Antibody recognition of a tail assembly chaperone

The target is a tail assembly chaperone, or possibly one domain of it, with this sequence: MSKVKFSLDPKPTFIAPVPIPLHGGGSAEVKFTFKHMPKDDLDAFLKGVGELSDREAIMSVAAGWELDDAFNDENVQRLLQNYLGAGPTVVRVYMEQITQARLGN

The binder is an antibody Fv, numbered sequentially along each chain, and it starts as: VH: EVQLVQSGAEVKKPGASVKVSCKASGYLFDLFNMHWVRQAPGQGLEWIGYINTFLGRTTYRRKFQGRVTMTADTSTSTVYMELSSLRSEDTAVYYCARSPIARPRLDYWGQGTLVTVSS VL: DVQVTQSPSSLSASVGDRVTITCRSSQSLLNDDGLNVLSWYLHKPGKAPQLLIYEASTRASGVPDRFSGSGSGTDFTLTISSLQPEDFATYYCQQSYDTPYTFGQGTKVEIK

In silico complex, binder last:
């Protein structure tokens, strides 16, 4: 019998650390809970991304974070307003994780 | 607020190279491609190519293949376009413009960079 | 390569006029998702181009209702229902169906 530990049905979420850029340099690592998207759902997300605000895009790909503040529309907007590099970094980590690729940064 | 801010005007001699930068802010950089479009004096708009900023993959119009290089620096949210072996007909205003990765349209544009090629 | 051709190359009009510009593609721009991948831009000297219409008929954010797009397949139209002083500009169509993404030659709308 094979001992393969692999499921055709991945978990609906996964956790990955996001290095949020800080004012003055360096970063703070914040773990996000991201949503798994099958290929068809990822394709649909990308087809609609031009119609989304940054907050809406983040809320579409993430379900939570390891901050004491609640993960919701208001606090995601607070993050994006106060840390201009946060949104792009969250999305880059998500895209790297869901495509299973580290592109030549 | 989406902004694309380009580097300043350049004056070059034939045979030289020029590298124009386009710094992006106010949006999720990795979800959008960056296109370059130019307009020579008295001419219409001419598409040069684009870069997928997440993958680094480029697509160039054939007439520029071999002379143009586009790169992206995600740490600074900046795209560069380098055009080599400049000729007088390369004198133009060069624009960067973003497009969603899918369902392409050039929805936000940089202010333009004048490149003048003269002897 | 997919070519797009605009008509007319220029026109003169007065404030309040209805203006119609056409764009014809060398092949159908209707993609597998049922979208016509054709955009319209406004360009004034010294300013960056501005997206007006995408996917043939969808108005971009912040674009006034007087701008509308129509058409499908190979034939497309931009209509300005009542020309305003700020609308005197050059207008371009662009196909994004297949690379290279080509622009029409432009239509200059001038004050009469």
């Amino acid at each position: 019998m094979s001992k393969v530990k692999f499921s055709l049905d991945p978990k609906p979420t996964f956790i990955a650390p996001v290095p949020i850029p800080l004012h003055g340099g360096g970063s703070a690592e914040v773990k996000f809970t991201f949503k798994h998207m099958p290929k068809d759902d990822l394709d649909a997300f990308l087809k609609g991304v031009g119609e989304l605000s940054d907050r809406e895009a983040i809320m579409s790909v993430a379900a939570g974070w390891e901050l004491d503040d609640a993960f919701n529309d208001e606090n995601v907007q607070r993050l994006l307003q106060n840390y201009l590099g946060a949104g792009p970094t969250v999305v880059r980590v998500y895209m790297e994780q869901i495509t299973q690729a580290r592109l030549g940064n | 607020e989406v902004q694309l801010v380009q580097s300043g005007a350049e004056v070059k001699k034939p045979g030289a190279s020029v590298k124009v930068s386009c710094k992006a802010s106010g949006y999720l950089f990795d979800l959008f491609n960056m296109h370059w479009v130019r307009q020579a004096p008295g001419q219409g708009l001419e598409w040069i190519g684009y870069i997928n900023t997440f993958l680094g993959r480029t697509t160039y119009r054939r007439k520029f293949q071999g002379r143009v290089t586009m790169t992206a620096d995600t740490s600074t949210s900046t795209v560069y376009m380098e055009l080599s072996s400049l000729r007088s007909e390369d004198t133009a205003v060069y624009y960067c413009a973003r497009s969603p990765i899918a369902r392409p349209r050039l929805d936000y544009w940089g202010q333009g960079t004048l490149v003048t090629v003269s002897s | 390569d997919v070519q797009v051709t605009q008509s007319p190359s220029s026109l003169s009009a007065s404030v309040g006029d209805r203006v119609t510009i056409t764009c014809r593609s060398s092949q159908s721009l209707l993609n597998d998702d049922g979208l016509n991948v054709l955009s319209w831009y406004l360009h004034k000297p010294g300013k960056a181009p501005q997206l007006l219409i995408y996917e043939a008929s969808t108005r971009a954010s912040g674009v006034p209702d007087r701008f509308s797009g129509s058409g499908s397949g190979t034939d497309f139209t931009l209509t300005i229902s009542s020309l305003q002083p700020e609308d005197f500009a050059t207008y371009y169509c662009q196909q994004s169906y297949d690379t290279p993404y080509t622009f029409g030659q432009g239509t200059k709308v001038e004050i009469k």

The site is largely helical. It offers nonpolar side chains, including target F45, L46, V49, P88, V91 and M95, alongside the charged target K47, E51, D54, R92 and E96. All structures and binding outcomes here are a computer model's predictions, not measurements. Each trial is built on and compared with the current lead, initially the starting design.

The first trial, heavy I101->M in CDR-H3, scores far below the start. The isoleucine has no steady contact with the target, and the variant cannot be placed with confidence, so the contacts do not explain the drop.

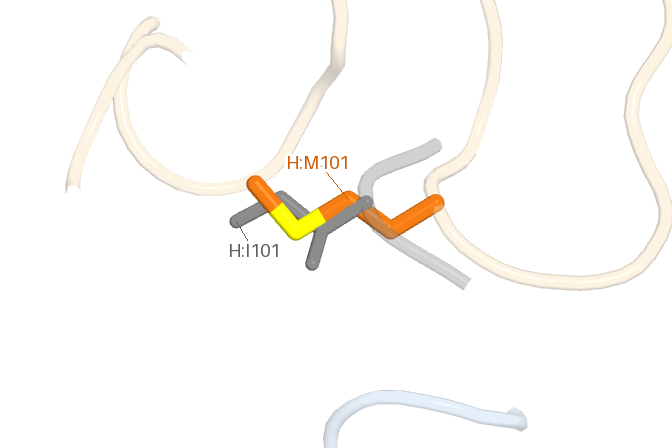
Heavy I101->M is shown with the old side chain gray and the new one orange; target residues, blue in close-ups, are too distant to appear. Here and below, any dashes link polar atoms that lie close in one sampled model; some don't hold up in repeat predictions, and the text doesn't count them.

Heavy L28->N, in CDR-H1, is predicted to be strongly deleterious. The leucine lies against target D54, G87, P88 and V91, whereas the variant has no reliable pose. Asparagine is similar in size but polar, and its amide is probably a poor match for this mostly nonpolar patch.

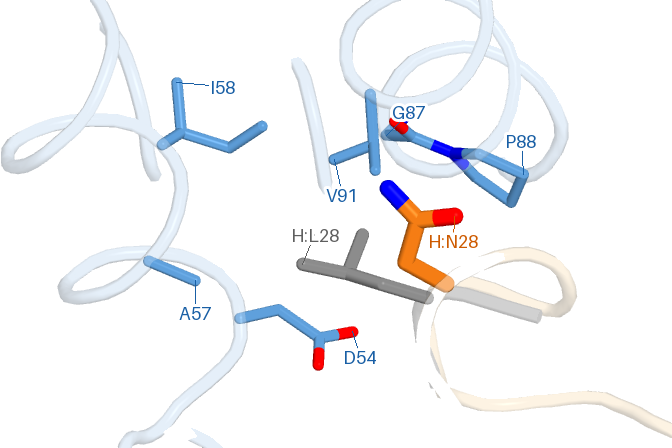
Heavy L28->N is laid onto the earlier pose, near target D54, G87, P88 and V91.

Pairing heavy Y27->D with heavy L28->T makes predicted binding much weaker. The tyrosine only grazes target D54 and P88, and the variant's placement is uncertain. Threonine may cover the leucine's patch poorly, or the aspartate may repel target D54; the trial cannot separate these effects.

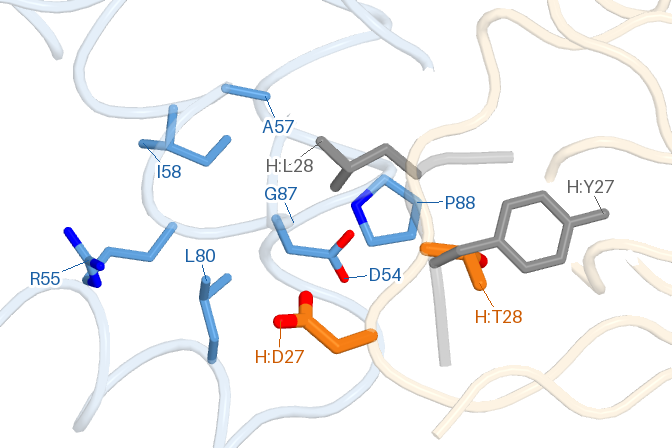
Heavy Y27->D and L28->T are laid onto the earlier pose, near target D54, G87 and P88.

Heavy R57->T, in CDR-H2, scores far above the start and becomes the current lead. Neither side chain makes a lasting contact with the target, so direct contacts do not account for the gain. An indirect effect on loop shape or overall charge is possible.

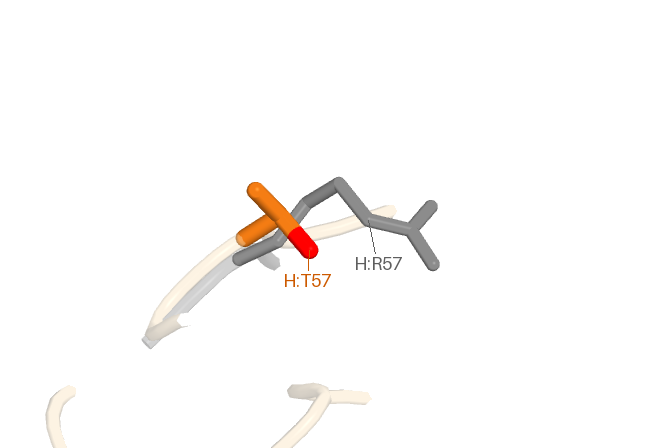
Heavy R57->T is shown with no target residue near enough to draw.

Heavy R105->V with light L35->E is predicted to be beneficial, and both are carried forward. CDR-H3 gives up a salt bridge to target E51, while the CDR-L1 glutamate, replacing an unengaged leucine, forms one with target K47, already a partner of light D33. Heavy F32 also settles against target V49 and G50, and heavy P100 shifts from target G50 to V49. Charge pairing and repacking may both contribute, and neither mutation can be credited alone.

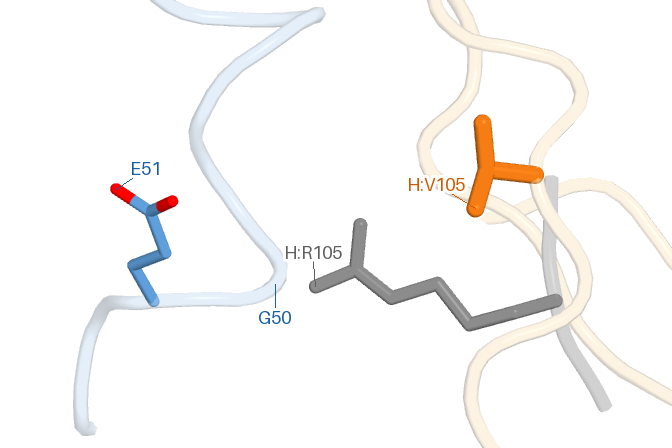
Heavy R105->V is shown beside target G50 and E51.

Heavy L28->N combined with heavy A102->R is expected to hurt badly. In the current lead, the alanine rests on target L46 and K47, and its backbone hydrogen bonds to that of target L46. The variant yields no dependable pose. Arginine could crowd this close approach, but the asparagine, already unfavorable alone, may suffice to explain the result.

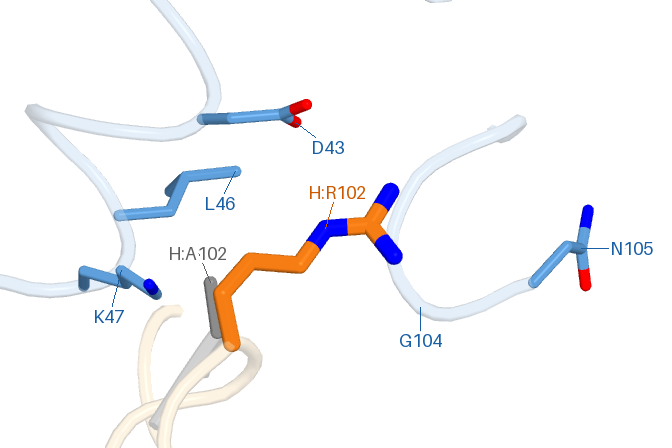
Heavy A102->R is shown near target D43, L46 and K47.

Together, heavy G26->F, F54->Y and D107->I score far below the current lead. Heavy G26 and D107 merely brush target D54 and G50, respectively, while heavy F54 lies against target M95, E96, A101 and L103. With each heavy CDR altered and no trustworthy model of the new complex, the cause stays unresolved.

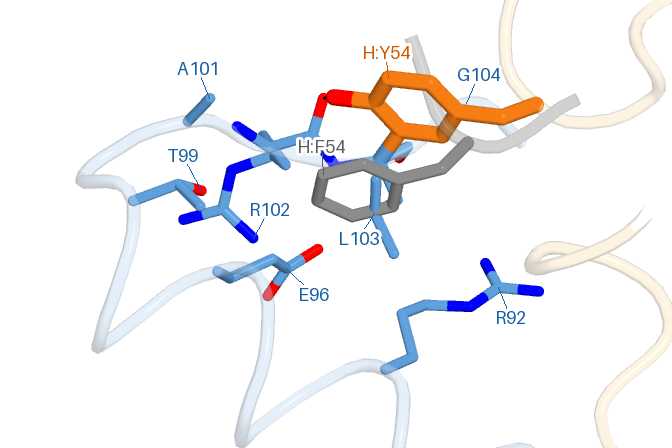
Heavy F54->Y is shown among target R92, E96, T99, A101 and L103.

With heavy F32->M in CDR-H1, predicted binding is much weaker. The phenylalanine covers target V49 and G50, and the variant finds no well-defined position. Glycine leaves the helix backbone exposed, and a flat ring plausibly fits that surface better than a flexible chain.

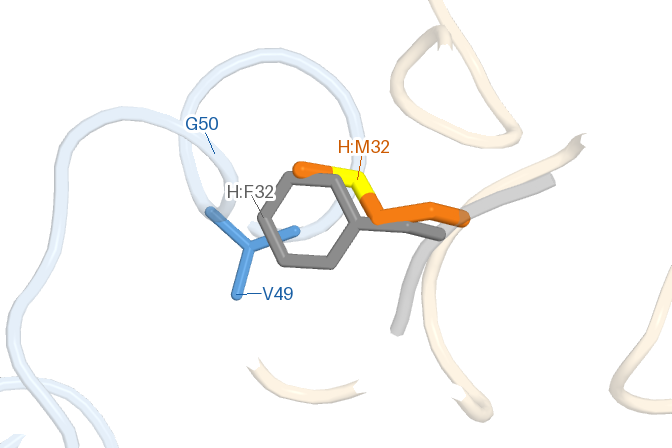
Heavy F32->M is shown beside target V49 and G50.

Heavy L55->F, in CDR-H2, is predicted to be neutral, so the current lead stands. A glancing contact with target L103 gives way to packing against target T99, while the framework residue heavy T74 loses a hydrogen bond to target R92. The gain and loss may roughly cancel.

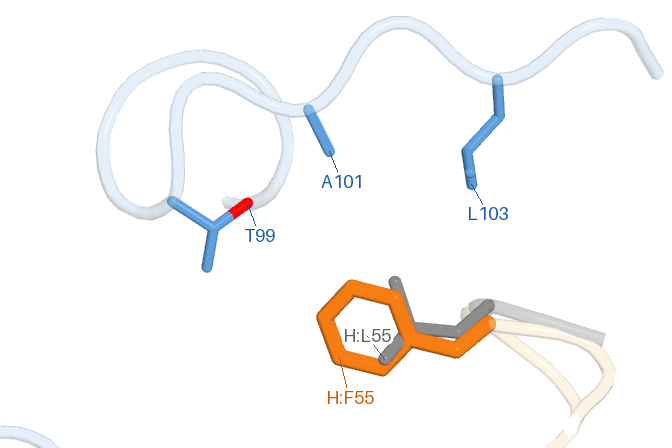
Heavy L55->F is shown with target T99, A101 and L103.

Heavy P100->N, in CDR-H3, scores far below the current lead. The proline sits on target V49; the asparagine instead lies against target K47 and hydrogen bonds to the backbone of target L46 and K47. Meanwhile heavy A102 loses its backbone bond to target L46, heavy L28 leaves target G87, and heavy L31 leaves target F45. Proline's rigidity probably supports the wider fit, which the new hydrogen bonds do not replace.

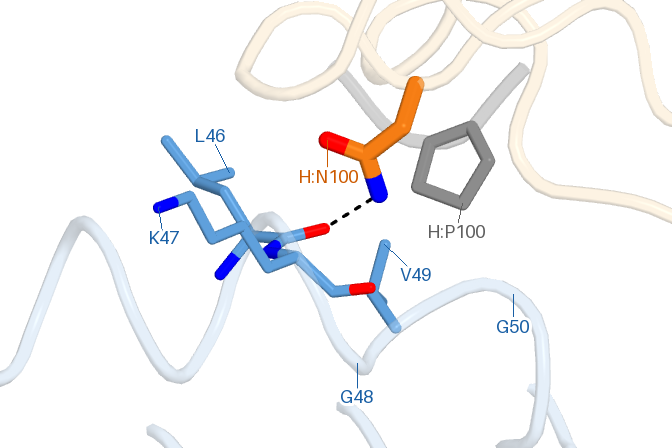
Heavy P100->N is shown along target L46 through G50.

The combination of heavy F54->V and R103->Y is predicted to be strongly deleterious. It removes the ring lying on target M95 and E96, as well as an arginine that runs along target K47 and hydrogen bonds to its backbone. The new contacts cannot be modelled reliably. Valine's shorter reach or the loss of arginine's hydrogen bond donors could each matter.

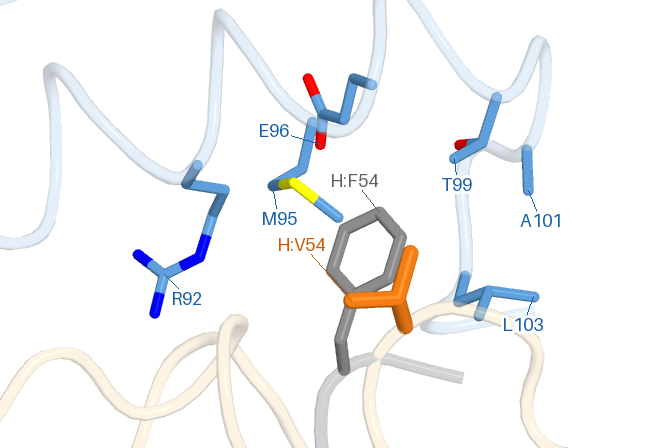
Heavy F54->V is shown near target R92, M95, E96 and L103.

Heavy D30->I, L55->F and I101->M together are expected to help, and all three enter the current lead. Heavy I30, in CDR-H1, trades the aspartate's salt bridge with target R92 for packing against target V91 and R92, whose side chain has a nonpolar stem. Heavy F55 again reaches target T99, and heavy T74 again loses its hydrogen bond. Heavy I101 already touches target L46 at this stage, and methionine keeps that contact while extending to target M95.

Broader nonpolar packing is a plausible explanation. Since heavy L55->F alone is neutral, the gain probably needs at least one of the other mutations. Heavy I101->M scores poorly alone in the starting design, which suggests that its effect depends on the surrounding sequence.

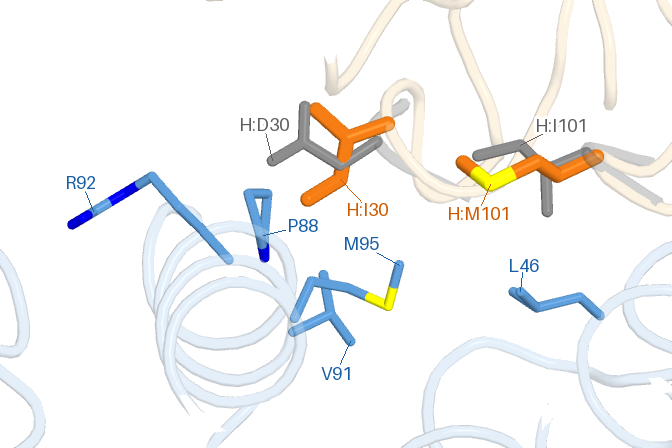
Heavy D30->I and I101->M are shown with target L46, V91, R92 and M95.

For heavy F32->I, predicted binding is much weaker. Isoleucine loses the ring's hold on target V49 and G50, and the interface rearranges. Contacts appear with target L46, L52 and R92, but heavy L28, F55 and M101 part from target G87, T99 and M95, respectively. Taken with the methionine variant, this suggests that the position needs the ring's shape as well as its hydrophobicity.

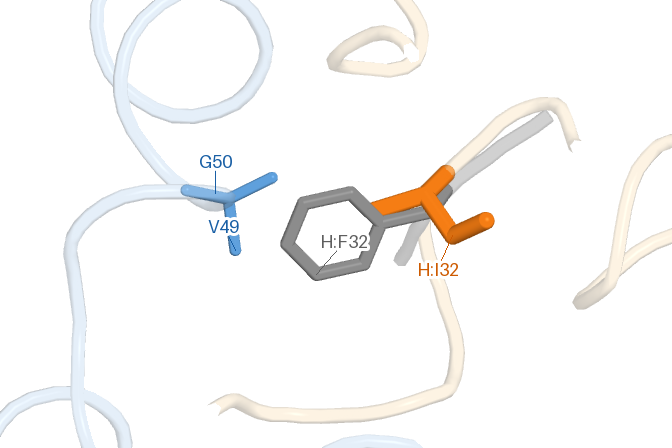
Heavy F32->I is shown next to target V49 and G50.

A trial of heavy A102->M, heavy V105->K and light L29->I scores below the current lead. Heavy M102 touches target D43, L46 and K47 but lacks alanine's backbone hydrogen bond. Heavy K105 restores the salt bridge to target E51, and light position 29 remains unengaged. Heavy P100 loses contact with target K47, heavy M101 leaves target L46 and M95, and heavy R103 comes close to the like charge of target K47. The disturbance of CDR-H3 seems to outweigh the recovered salt bridge, though no mutation is isolated.

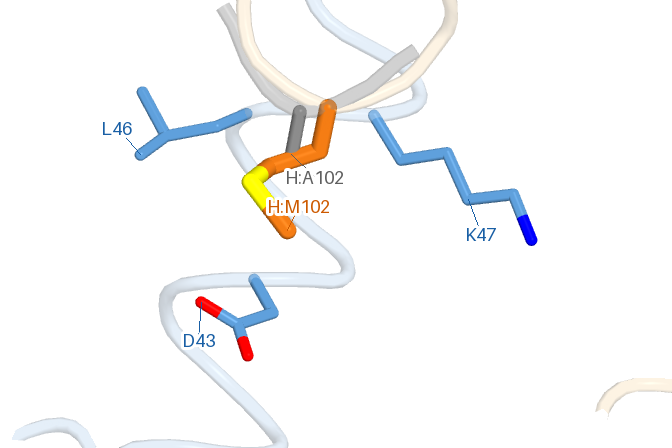
Heavy A102->M is shown with target D43, L46 and K47.

Heavy R98->A plus heavy A102->N is expected to hurt severely. The arginine only skims target G50, the original alanine lies backbone to backbone with target L46, and the variant has no convincing pose. Asparagine may disrupt that close fit, or the arginine may be needed to support CDR-H3.

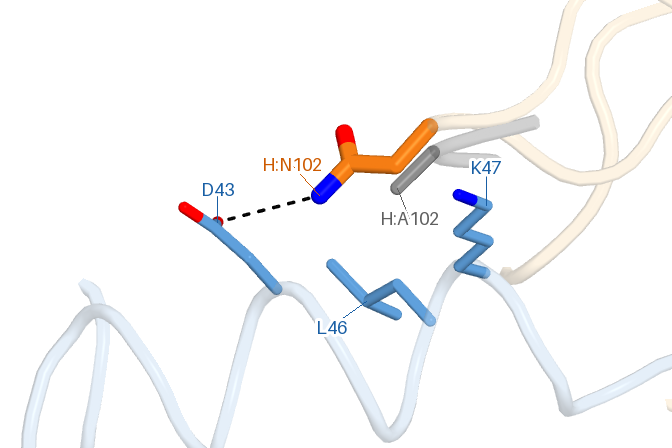
Heavy A102->N is shown beside target D43, L46 and K47.

Heavy F54->M scores far below the current lead. The phenylalanine spans target M95 and E96, whereas methionine keeps only target M95, and heavy M101 loses its own contact with that residue. The broad ring probably covers this helix more fully and steadies the neighboring packing.

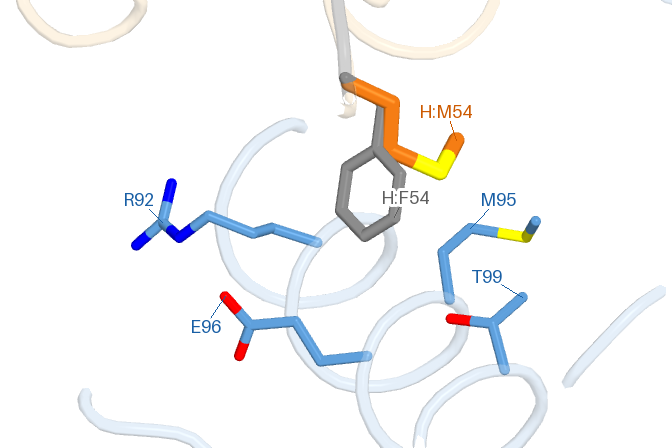
Heavy F54->M is shown with target R92, M95, E96 and T99.

The best design overall carries heavy D30->I, L55->F, R57->T, I101->M and R105->V, with light L35->E. Its predicted binding is much stronger than that of the start, and its interface is modelled with confidence. Its sequence is: VH: EVQLVQSGAEVKKPGASVKVSCKASGYLFILFNMHWVRQAPGQGLEWIGYINTFFGTTTYRRKFQGRVTMTADTSTSTVYMELSSLRSEDTAVYYCARSPMARPVLDYWGQGTLVTVSS VL: DVQVTQSPSSLSASVGDRVTITCRSSQSLLNDDGENVLSWYLHKPGKAPQLLIYEASTRASGVPDRFSGSGSGTDFTLTISSLQPEDFATYYCQQSYDTPYTFGQGTKVEIK

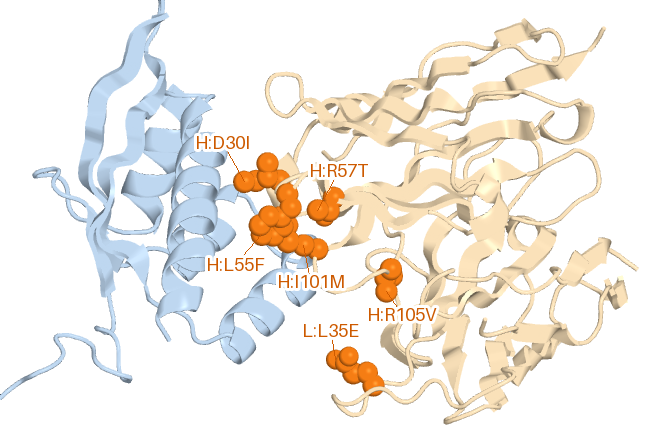
The whole final complex shows the target in pale blue, the binder in pale orange and the side chains that differ from the start as orange spheres.

Against this target, the predictions favor a broad nonpolar surface on the heavy chain. Aliphatic heavy L28, I30 and L31 gather around target V91. Aromatic heavy F32 covers target V49 and G50, and aromatic heavy F54 covers target M95 and E96. Heavy position 55 tolerates leucine or phenylalanine, and heavy position 57 favors threonine over arginine despite making no steady contact.

In CDR-H3, the favored arrangement has rigid heavy P100, heavy M101 reaching target L46 and M95 in this sequence context, and small heavy A102 and long heavy R103 bonding to the target backbone. Acidic light D33 and E35 pair with target K47, while a salt bridge to target E51 appears dispensable. The predictions argue against polar residues at heavy position 28, nonaromatic replacements at heavy positions 32 and 54, and giving up heavy P100 for extra hydrogen bonds. Larger side chains at heavy position 102 also look unfavorable, although that evidence comes only from combined mutations.